# Tuning a minibinder against a DUF4365 protein

The target was a DUF4365 domain-containing protein from the cyanobacterial order Nostocales, and the binder was a helical miniprotein of 63 residues.

Target sequence: MQTEQPWYIGLRSEALTKVYLTRRDDLIISQPPQKDAGGLDFLVTITKDGNYSGRIFGVQVKATASSSELIQQHNFFKLKNIKYNIKSFKDLPFPLCLFFFTLDNDKGYYKWILEPIVKDGNNAALKFNENDELRNLNDQEIDNIIAIVNNWYDHKINFVA

Starting binder: MSERMKKLVEYYAKNPEKVKKKSGNPDLLYYFDAFRKHSKSGSKWYLIILFALYNILLYLLRR

Predicted complex (target, then binder):
């Protein structure tokens, strides 16, 4: 038997993700058809002048029923028992966040799965992030995500096939 | 995704030099290269990359 989580856990966590990403005016979300998505829940476009742009990041969504599954540490939260497997995503060519929700209080948290980094101002890269440290999800942190993603795109090397 | 848009994406994935003529957008070039690599390797991610390209092309066609 897989998990005994409530029937609504997927539906509610997706709804919460939509609320967090659409209560602001600088993001457009897309949920690709399951057969096309390879398991990825959302693509998010950072808008330019209210329109689609070439700047995207992915969002994977997980949740648990009870906030008692989280342990607060100095600056971060950790799950008592890891409930997700992110290794399949490491080959994606764009930044990817995990959004995590505790559904007894509808609180959101996030971490990078594929962290956009810029080495010494020269090379944009994606770091597969295996640590389990979660941060609070709020509009300030979404601003930080957007800024980091935009900086990554600013430093990408053009490829010619 | 419309069939016309899919053919357009496939055309530019095979003809990257024409992407430069059509658009100077470096994000577009990056994703065409990623699509070609993942399509070649049989990666399960090639379809999500195609979807990303579709979203970018919607932007360009509105110009």
């Amino acid at each position: 038997m897989q998990t005994e989580q409530p029937w609504y856990i997927g539906l509610r966590s997706e709804a919460l993700t939509k609320v967090y990403l659409t209560r602001r005016d600088d993001l457009i979300i897309s949920q690709p058809p399951q057969k096309d998505a390879g398991g990825l829940d959302f693509l998010v476009t950072i808008t330019k002048d209210g329109n689609y742009s070439g700047r995207i990041f992915g969002v994977q969504v997980k949740a648990t029923a009870s906030s008692s599954e989280l342990i607060q540490q100095h600056n971060f939260f950790k799950l008592k028992n890891i409930k997700y497997n992110i290794k399949s995503f490491k080959d994606l060519p764009f930044p990817l966040c995990l959004f995590f929700f505790t559904l007894d209080n509808d609180k959101g948290y996030y971490k990078w799965i594929l962290e956009p980094i810029v080495k010494d101002g020269n090379n944009a890269a994606l770091k597969f992030n295996e640590n389990d440290e979660l941060r609070n999800l709020n509009d300030q942190e979404i601003d930080n995500i957007i800024a980091i993603v935009n900086n990554w795109y600013d430093h990408k090397i053009n490829f010619v096939a | 995704m419309s069939e016309r848009m899919k053919k357009l994406v496939e055309y530019y994935a095979k003809n990257p030099e024409k992407v430069k003529k059509k658009s100077g957008n470096p994000d577009l070039l990056y994703y065409f290269d990623a699509f070609r690599k993942h399509s070649k390797s049989g990666s399960k991610w090639y379809l999500i990359i195609l979807f990303a390209l579709y979203n970018i092309l919607l932007y360009l066609l509105r110009r």

The site on the target combined strand residues (Ser30, Leu43, Ile56), neighboring loops, the stretch from Ser88 to Phe94, and a helix bearing Tyr153 and Ile157. All structures and binding outcomes here were computed, and none was measured.

Each round made one or more replacements in the working design, the best binder up to that point.

## Round 1: K44F/F51M

The binder's Lys44 lay in a loop and Phe51 in helix 4. Their partners were unknown, because the starting design could not be placed reliably on the target. The variant's predicted association was less favorable than that of the start. It too lacked a dependable placement, so no contacts explained the result.

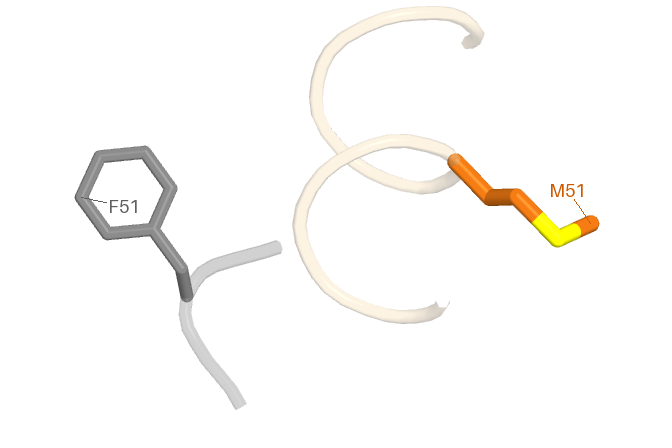
F51M, with no target residue near enough to draw; close-ups show old side chains in gray, new ones in orange and target residues in blue. In every panel, a dashed line is a polar contact in that particular model; the text follows the consensus of the predictions, so the two can differ.

## Round 2: P26L/D27Q/A52P/N55S

These replacements changed the binder's Pro26 and Asp27 in helix 3, and Ala52 and Asn55 in helix 4, all without known partners. The modelled complex was likely looser than with the starting design. Its geometry remained uncertain, although proline, which lacks a backbone amide hydrogen, may have disrupted helix 4.

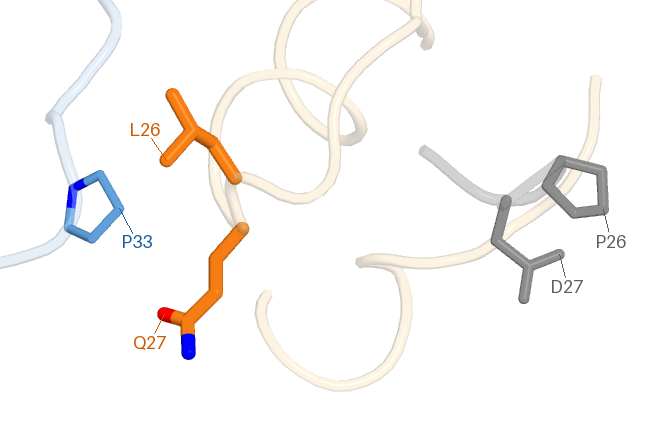
D27Q and P26L beside target Pro33.

## Round 3: W45I

The binder's Trp45, at the beginning of helix 4 and with no assignable contacts, became isoleucine. This binder was predicted to stick better than the start and became the working design.

It now had a defined position, with Ile45 against the target's Phe89, Asp91 and Leu92. The smaller side chain probably supplied hydrophobic contact where tryptophan's double ring was hard to accommodate.

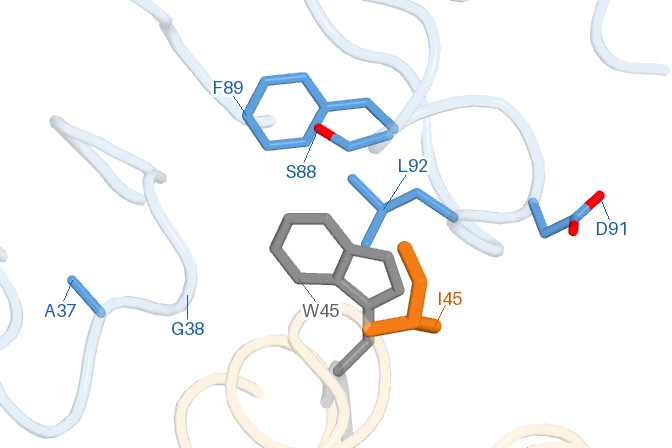
W45I with target Phe89, Asp91 and Leu92.

## Round 4: K20A/P26K/S39K/I45Y

The binder's Lys20 (helix 2) and Ser39 (helix 3) had no lasting partners. Its Pro26 grazed target Ile157, and Ile45 held the patch around target Phe89. The computed association was favored over that of the working design, and all four replacements were carried forward.

Tyr45 still met the target's Phe89 and Leu92 and added a hydrogen bond to its Ser88 backbone. Lys26 settled against target Ile157, while Ala20 and Lys39 stayed out of the interface. Elsewhere, binder His38 gained a hydrogen bond to the backbone of target Asp91. Tyrosine's ring and hydroxyl plausibly suited a greasy patch with a polar edge, but its contribution was not isolated.

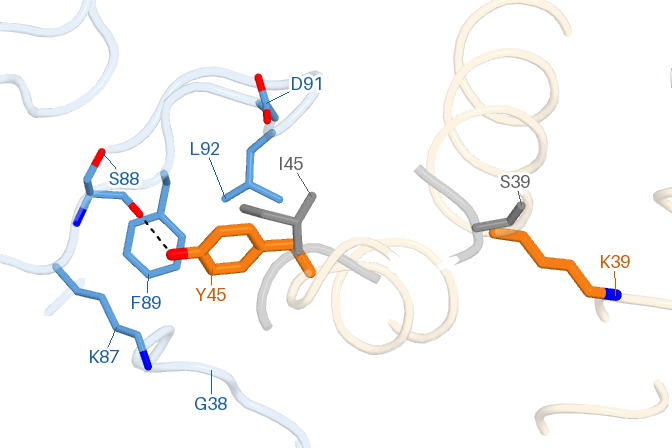
I45Y and S39K with target Ser88, Phe89, Asp91 and Leu92.

## Round 5: M1K/L60K

The binder's Met1 touched target Asp36 and hydrogen-bonded to it through the backbone, while Leu60 in helix 4 leaned on target Tyr52. With lysine at both positions, the complex was predicted to be far looser. No reliable arrangement remained. Charge may have served poorly in place of nonpolar contact, though either replacement could have been responsible.

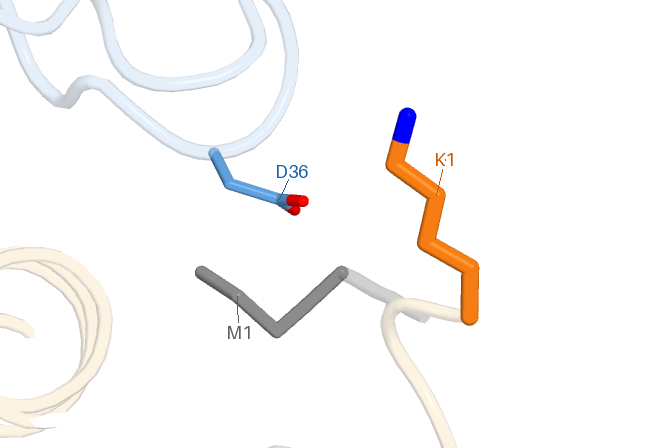
M1K beside target Asp36, overlaid on the earlier design's pose.

## Round 6: N25G/Y31W/F51V/A52N

The binder's loop residue Asn25 hydrogen-bonded to the backbone of target Ser53. In helix 3, Tyr31 touched target Ile56 and hydrogen-bonded to target Tyr153. Phe51 covered the target's Ser30 to Pro33 and, like Ala52, met its Leu43. The variant was expected to stick worse than the working design.

The binder shifted, and both Trp31 and Asn52 hydrogen-bonded to the backbone of target Gly54. Gly25 and Val51, however, held nothing steadily, and those losses may have outweighed the new bonds.

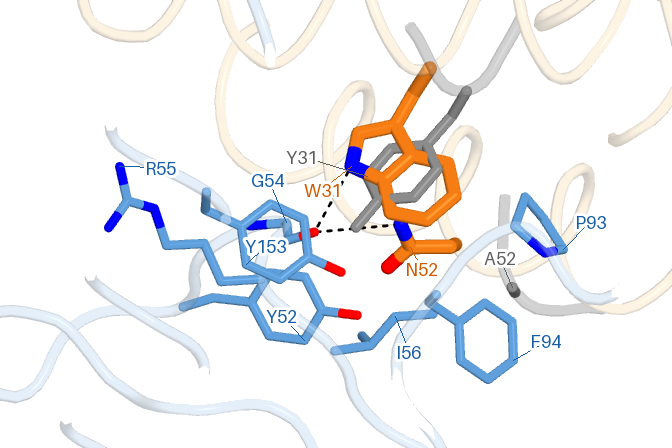
Y31W and A52N with target Gly54, Ile56, Phe94 and Tyr153.

## Round 7: Y31V/N55Q

Binder Tyr31 rested against the target's Ile56 and Tyr153, and binder Asn55 hydrogen-bonded to target Ser30 while touching Leu43. Predicted association was strongly disfavored relative to the working design. The variant had no trustworthy placement. Valine may have been too short to replace the ring, or glutamine too long to preserve the hydrogen bond.

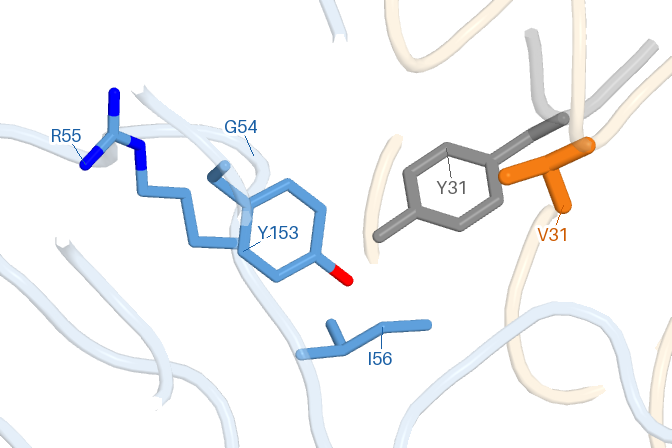
Y31V with target Gly54, Arg55, Ile56 and Tyr153.

## Round 8: L47K/I48R/N55W/Y59R

Along binder helix 4, Leu47 touched target Asp36, and Ile48 nestled among the target's Ala37, Leu92 and Phe94. Asn55 bonded to target Ser30, and Tyr59 met the target's Ile28 and Tyr52. The modelled complex was likely much looser, and its geometry could not be settled. Putting arginine's charge into the nonpolar surroundings of Ile48 was one plausible cause among several.

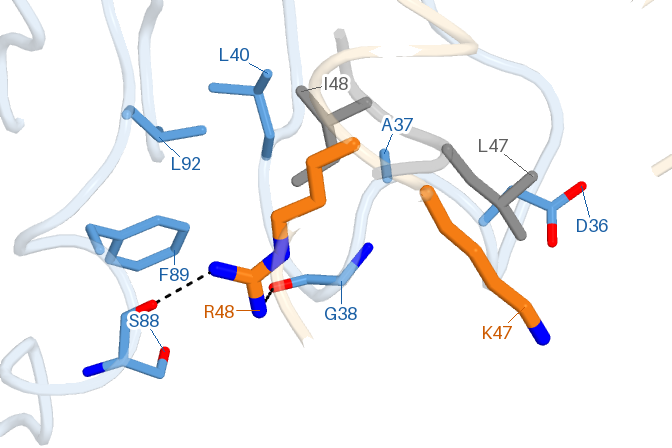
I48R and L47K with target Asp36, Ala37, Phe89 and Leu92.

## Round 9: A52N

The binder's Ala52, which touched target Leu43, was replaced alone. This variant was predicted to stick less well than the working design.

Asn52 lay against target Ile56 without forming a hydrogen bond to the target. Binder Met1 also lost target Asp36, and Ile48 exchanged target Leu92 for Leu43. In this setting, the amide probably gave up water without finding a polar partner in return.

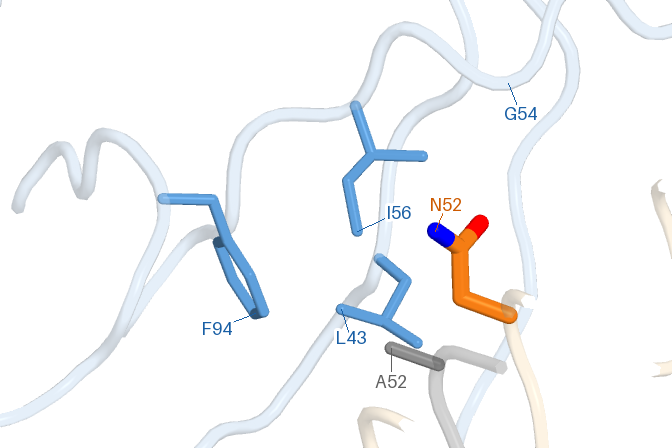
A52N with target Leu43, Gly54, Ile56 and Phe94.

## Round 10: I49H

Ile49, in binder helix 4, rested on target Pro93. With histidine there, the computed association was disfavored. His49 kept the proline contact, but binder Asp27 lost its salt bridge to target Arg55. An aliphatic side chain may have matched the nonpolar proline ring better than imidazole did.

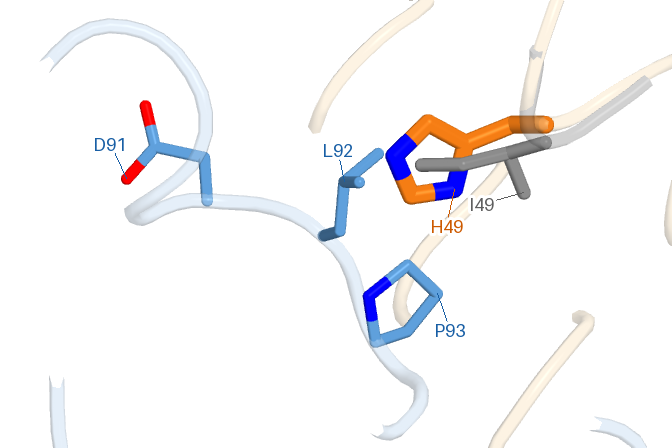
I49H with target Asp91, Leu92 and Pro93.

## Round 11: F51K

The binder's Phe51 spread across the target's Ser30, Gln31, Pro32, Pro33 and Leu43. The complex with lysine in its place was predicted to be looser. Lys51 reached only Leu43, suggesting that a narrow, charged chain could not cover this surface as a flat ring did. Valine's lack of contact in round 6 fitted that reading.

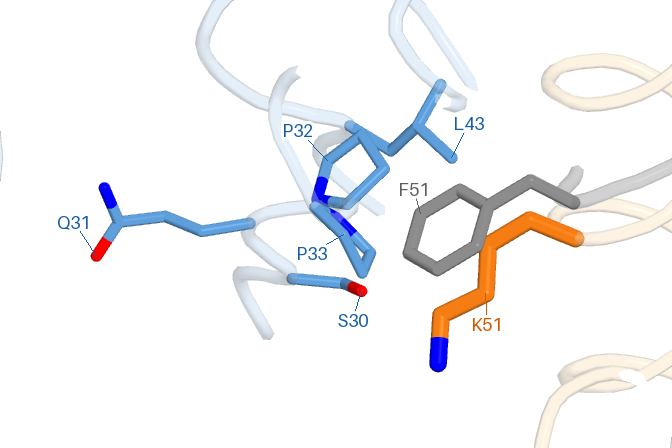
F51K with target Ser30 to Pro33 and Leu43.

## Round 12: M1Y/Y31Q/A52V/I56H

Binder Met1 contacted target Asp36, Tyr31 the target's Ile56 and Tyr153, and Ala52 its Leu43. The binder's own Ile56, in helix 4, also met target Ile56. The variant was expected to stick far worse and could not be positioned with confidence. More polar side chains around target Ile56 may have undermined a hydrophobic cluster.

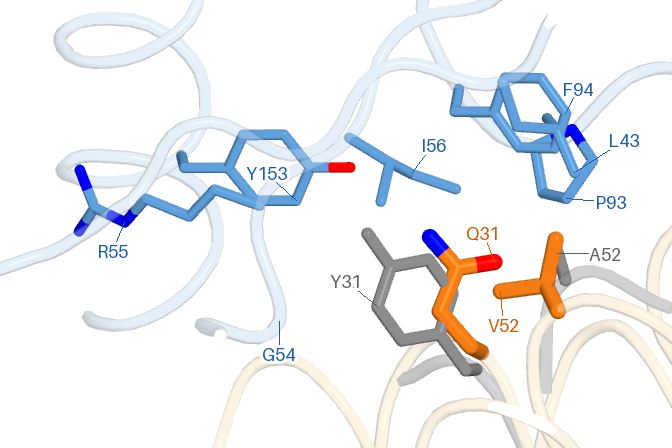
Y31Q and A52V with target Leu43, Ile56 and Tyr153.

## Round 13: Y31R/I48V

The binder's Tyr31 faced target Ile56 and Tyr153, while its Ile48 filled the space by target Ala37, Leu92 and Phe94. The predicted association was heavily disfavored. With no dependable structure, the cause stayed open: arginine brought charge toward a largely nonpolar surface, and valine removed a carbon from a hydrophobic contact.

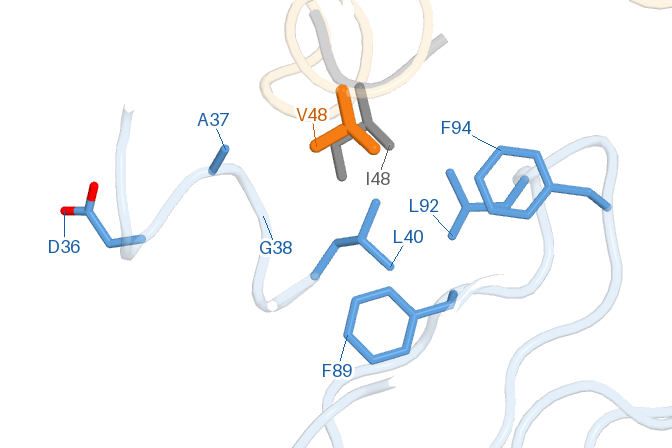
I48V with target Ala37, Leu92 and Phe94.

## Round 14: Y30R

Tyr30, in binder helix 3, hydrogen-bonded to the backbone of target Pro93 and lay against the target's Trp152 and Lys156. The modelled complex with arginine was likely looser than with the working design.

Arg30 touched the target's Trp152, Ile157 and Phe159 but left Pro93. The new contacts apparently did not repay the lost backbone bond and ring packing.

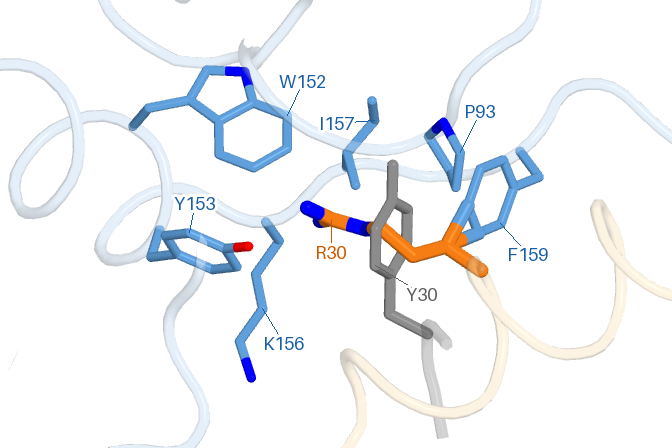
Y30R with target Pro93, Trp152, Lys156, Ile157 and Phe159.

## Round 15: M1H/Y31W/H38Y/F51Y

In the working design, Met1 engaged target Asp36, Tyr31 target Ile56 and Tyr153, His38 target Asp91, and Phe51 the surface around target Pro33. The binder bearing these replacements was predicted to stick worse.

Trp31, Tyr38 and Tyr51 hydrogen-bonded to the target backbone at Gly54, Asp91 and Gln31, respectively. However, His1 had no stable partner, binder Asn25 lost target Ser53, and Tyr45 lost target Phe89. The contacts did not single out a cause.

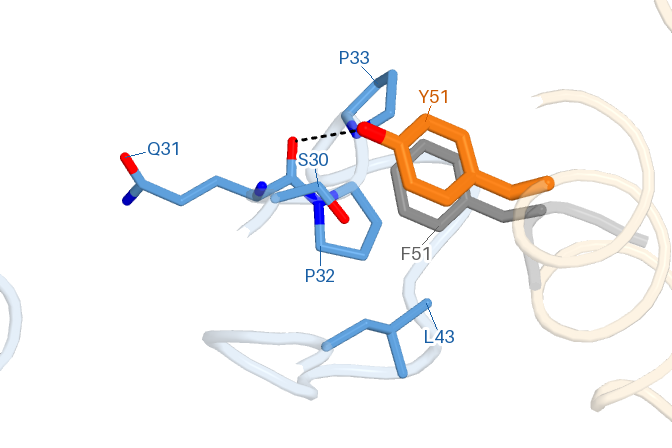
F51Y with target Ser30 to Pro33 and Leu43.

## Round 16: Y31W/A52N

This pair replaced binder Tyr31, beside the target's Ile56 and Tyr153, and binder Ala52, beside its Leu43. The predicted association was favored, and the variant became the working design.

The binder shifted, releasing target Asp36 from Met1. Trp31 lay among the target's Ile56, Pro93, Phe94 and Tyr153 and hydrogen-bonded to its Gly54 backbone. Asn52 bonded to that same glycine and to target Tyr52.

A52N alone had fared worse, so tryptophan probably encouraged a position in which the amide found partners. Round 6 had contained this pair too, which pointed to N25G, F51V or both as the liability there.

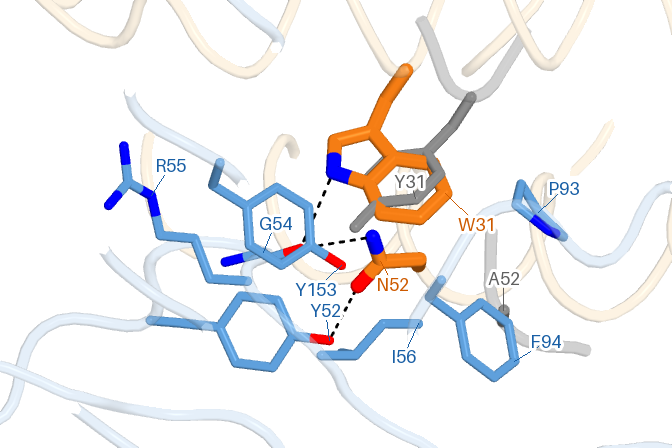
Y31W and A52N with target Tyr52, Gly54, Ile56, Pro93, Phe94 and Tyr153.

## Round 17: S41K/Y59E

Ser41, in binder helix 3, had no persistent partner, while Tyr59 hydrogen-bonded to target Asn51 and touched target Tyr52. The complex was predicted to be tighter, and both replacements joined the working design.

Lys41 formed a salt bridge with target Asp91, Glu59 kept only a contact with target Asn51, and binder Leu29 reached target Val160. The new charge pair was a plausible source of the gain, though neither replacement was tried alone.

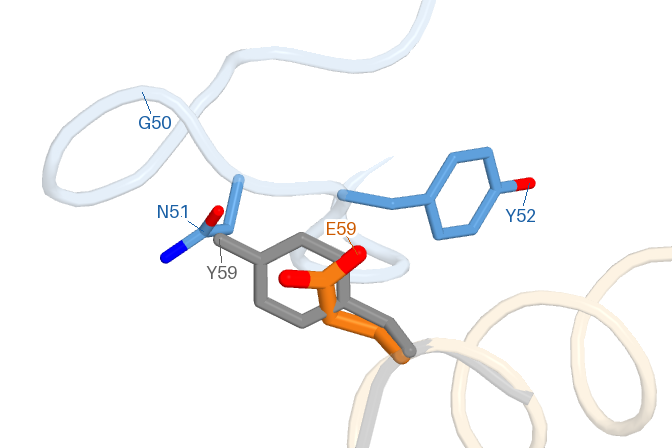
Y59E with target Gly50, Asn51 and Tyr52.

## Round 18: N52K

The binder's Asn52 sat against target Ile56 and hydrogen-bonded to the target's Tyr52 and Gly54. With lysine there, the binder was expected to stick far worse than the working design. It no longer had a reliable placement, probably because a long, charged chain could neither fit this space nor reproduce the amide's bonds.

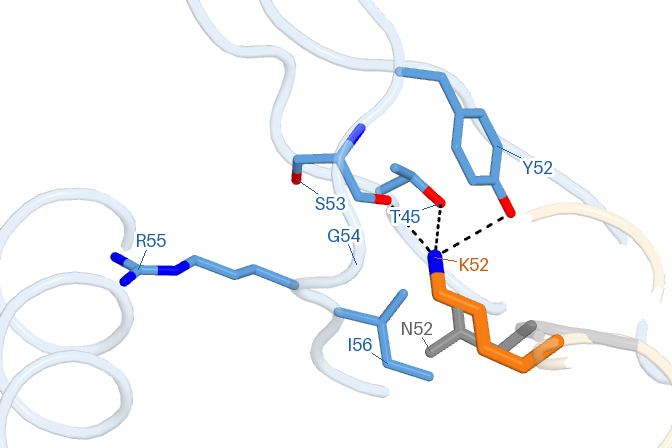
N52K with target Tyr52, Gly54 and Ile56.

## What the target wanted from a binder

The best design came from round 17, and its predicted binding was far better than that of the start, with a confidently modelled interface. It carried K20A/P26K/Y31W/S39K/S41K/W45Y/A52N/Y59E.

Final binder: MSERMKKLVEYYAKNPEKVAKKSGNKDLLYWFDAFRKHKKKGSKYYLIILFNLYNILLELLRR

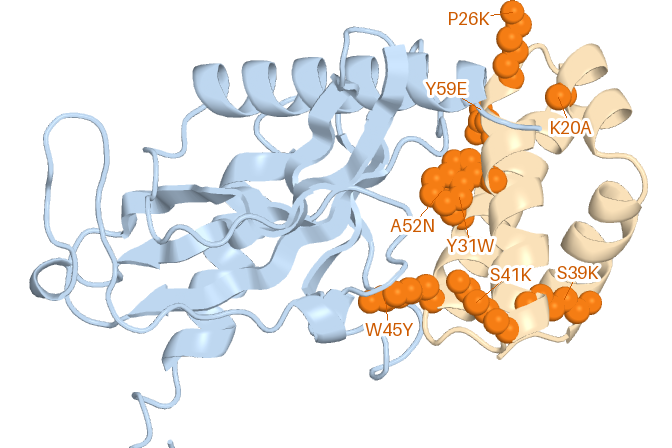
The final complex, with the target in pale blue, the binder in pale orange and side chains that differ from the start as orange spheres.

The predictions favored a hydrophobic center built from binder helices 3 and 4. It used a large aromatic at position 31 against target Ile56 and Phe94, isoleucines at 48 and 49 by target Phe94 and Pro93, and phenylalanine at 51 over target Pro33 and Leu43.

They also favored hydrogen bonds to the target's backbone, from binder Tyr30 to Pro93, His38 to Asp91, Tyr45 to Ser88, and both Trp31 and Asn52 to Gly54. Asparagine at 52 was favored only alongside Trp31. Complementary charges completed the interface, with binder Asp27 facing target Arg55 and binder Lys41 facing target Asp91.

Single replacements argued against lysine at binder positions 51 and 52, arginine at 30, histidine at 49 and tryptophan at 45. Less directly, the combined replacements argued against giving up the ring at 31, or shortening or charging the side chain at 48.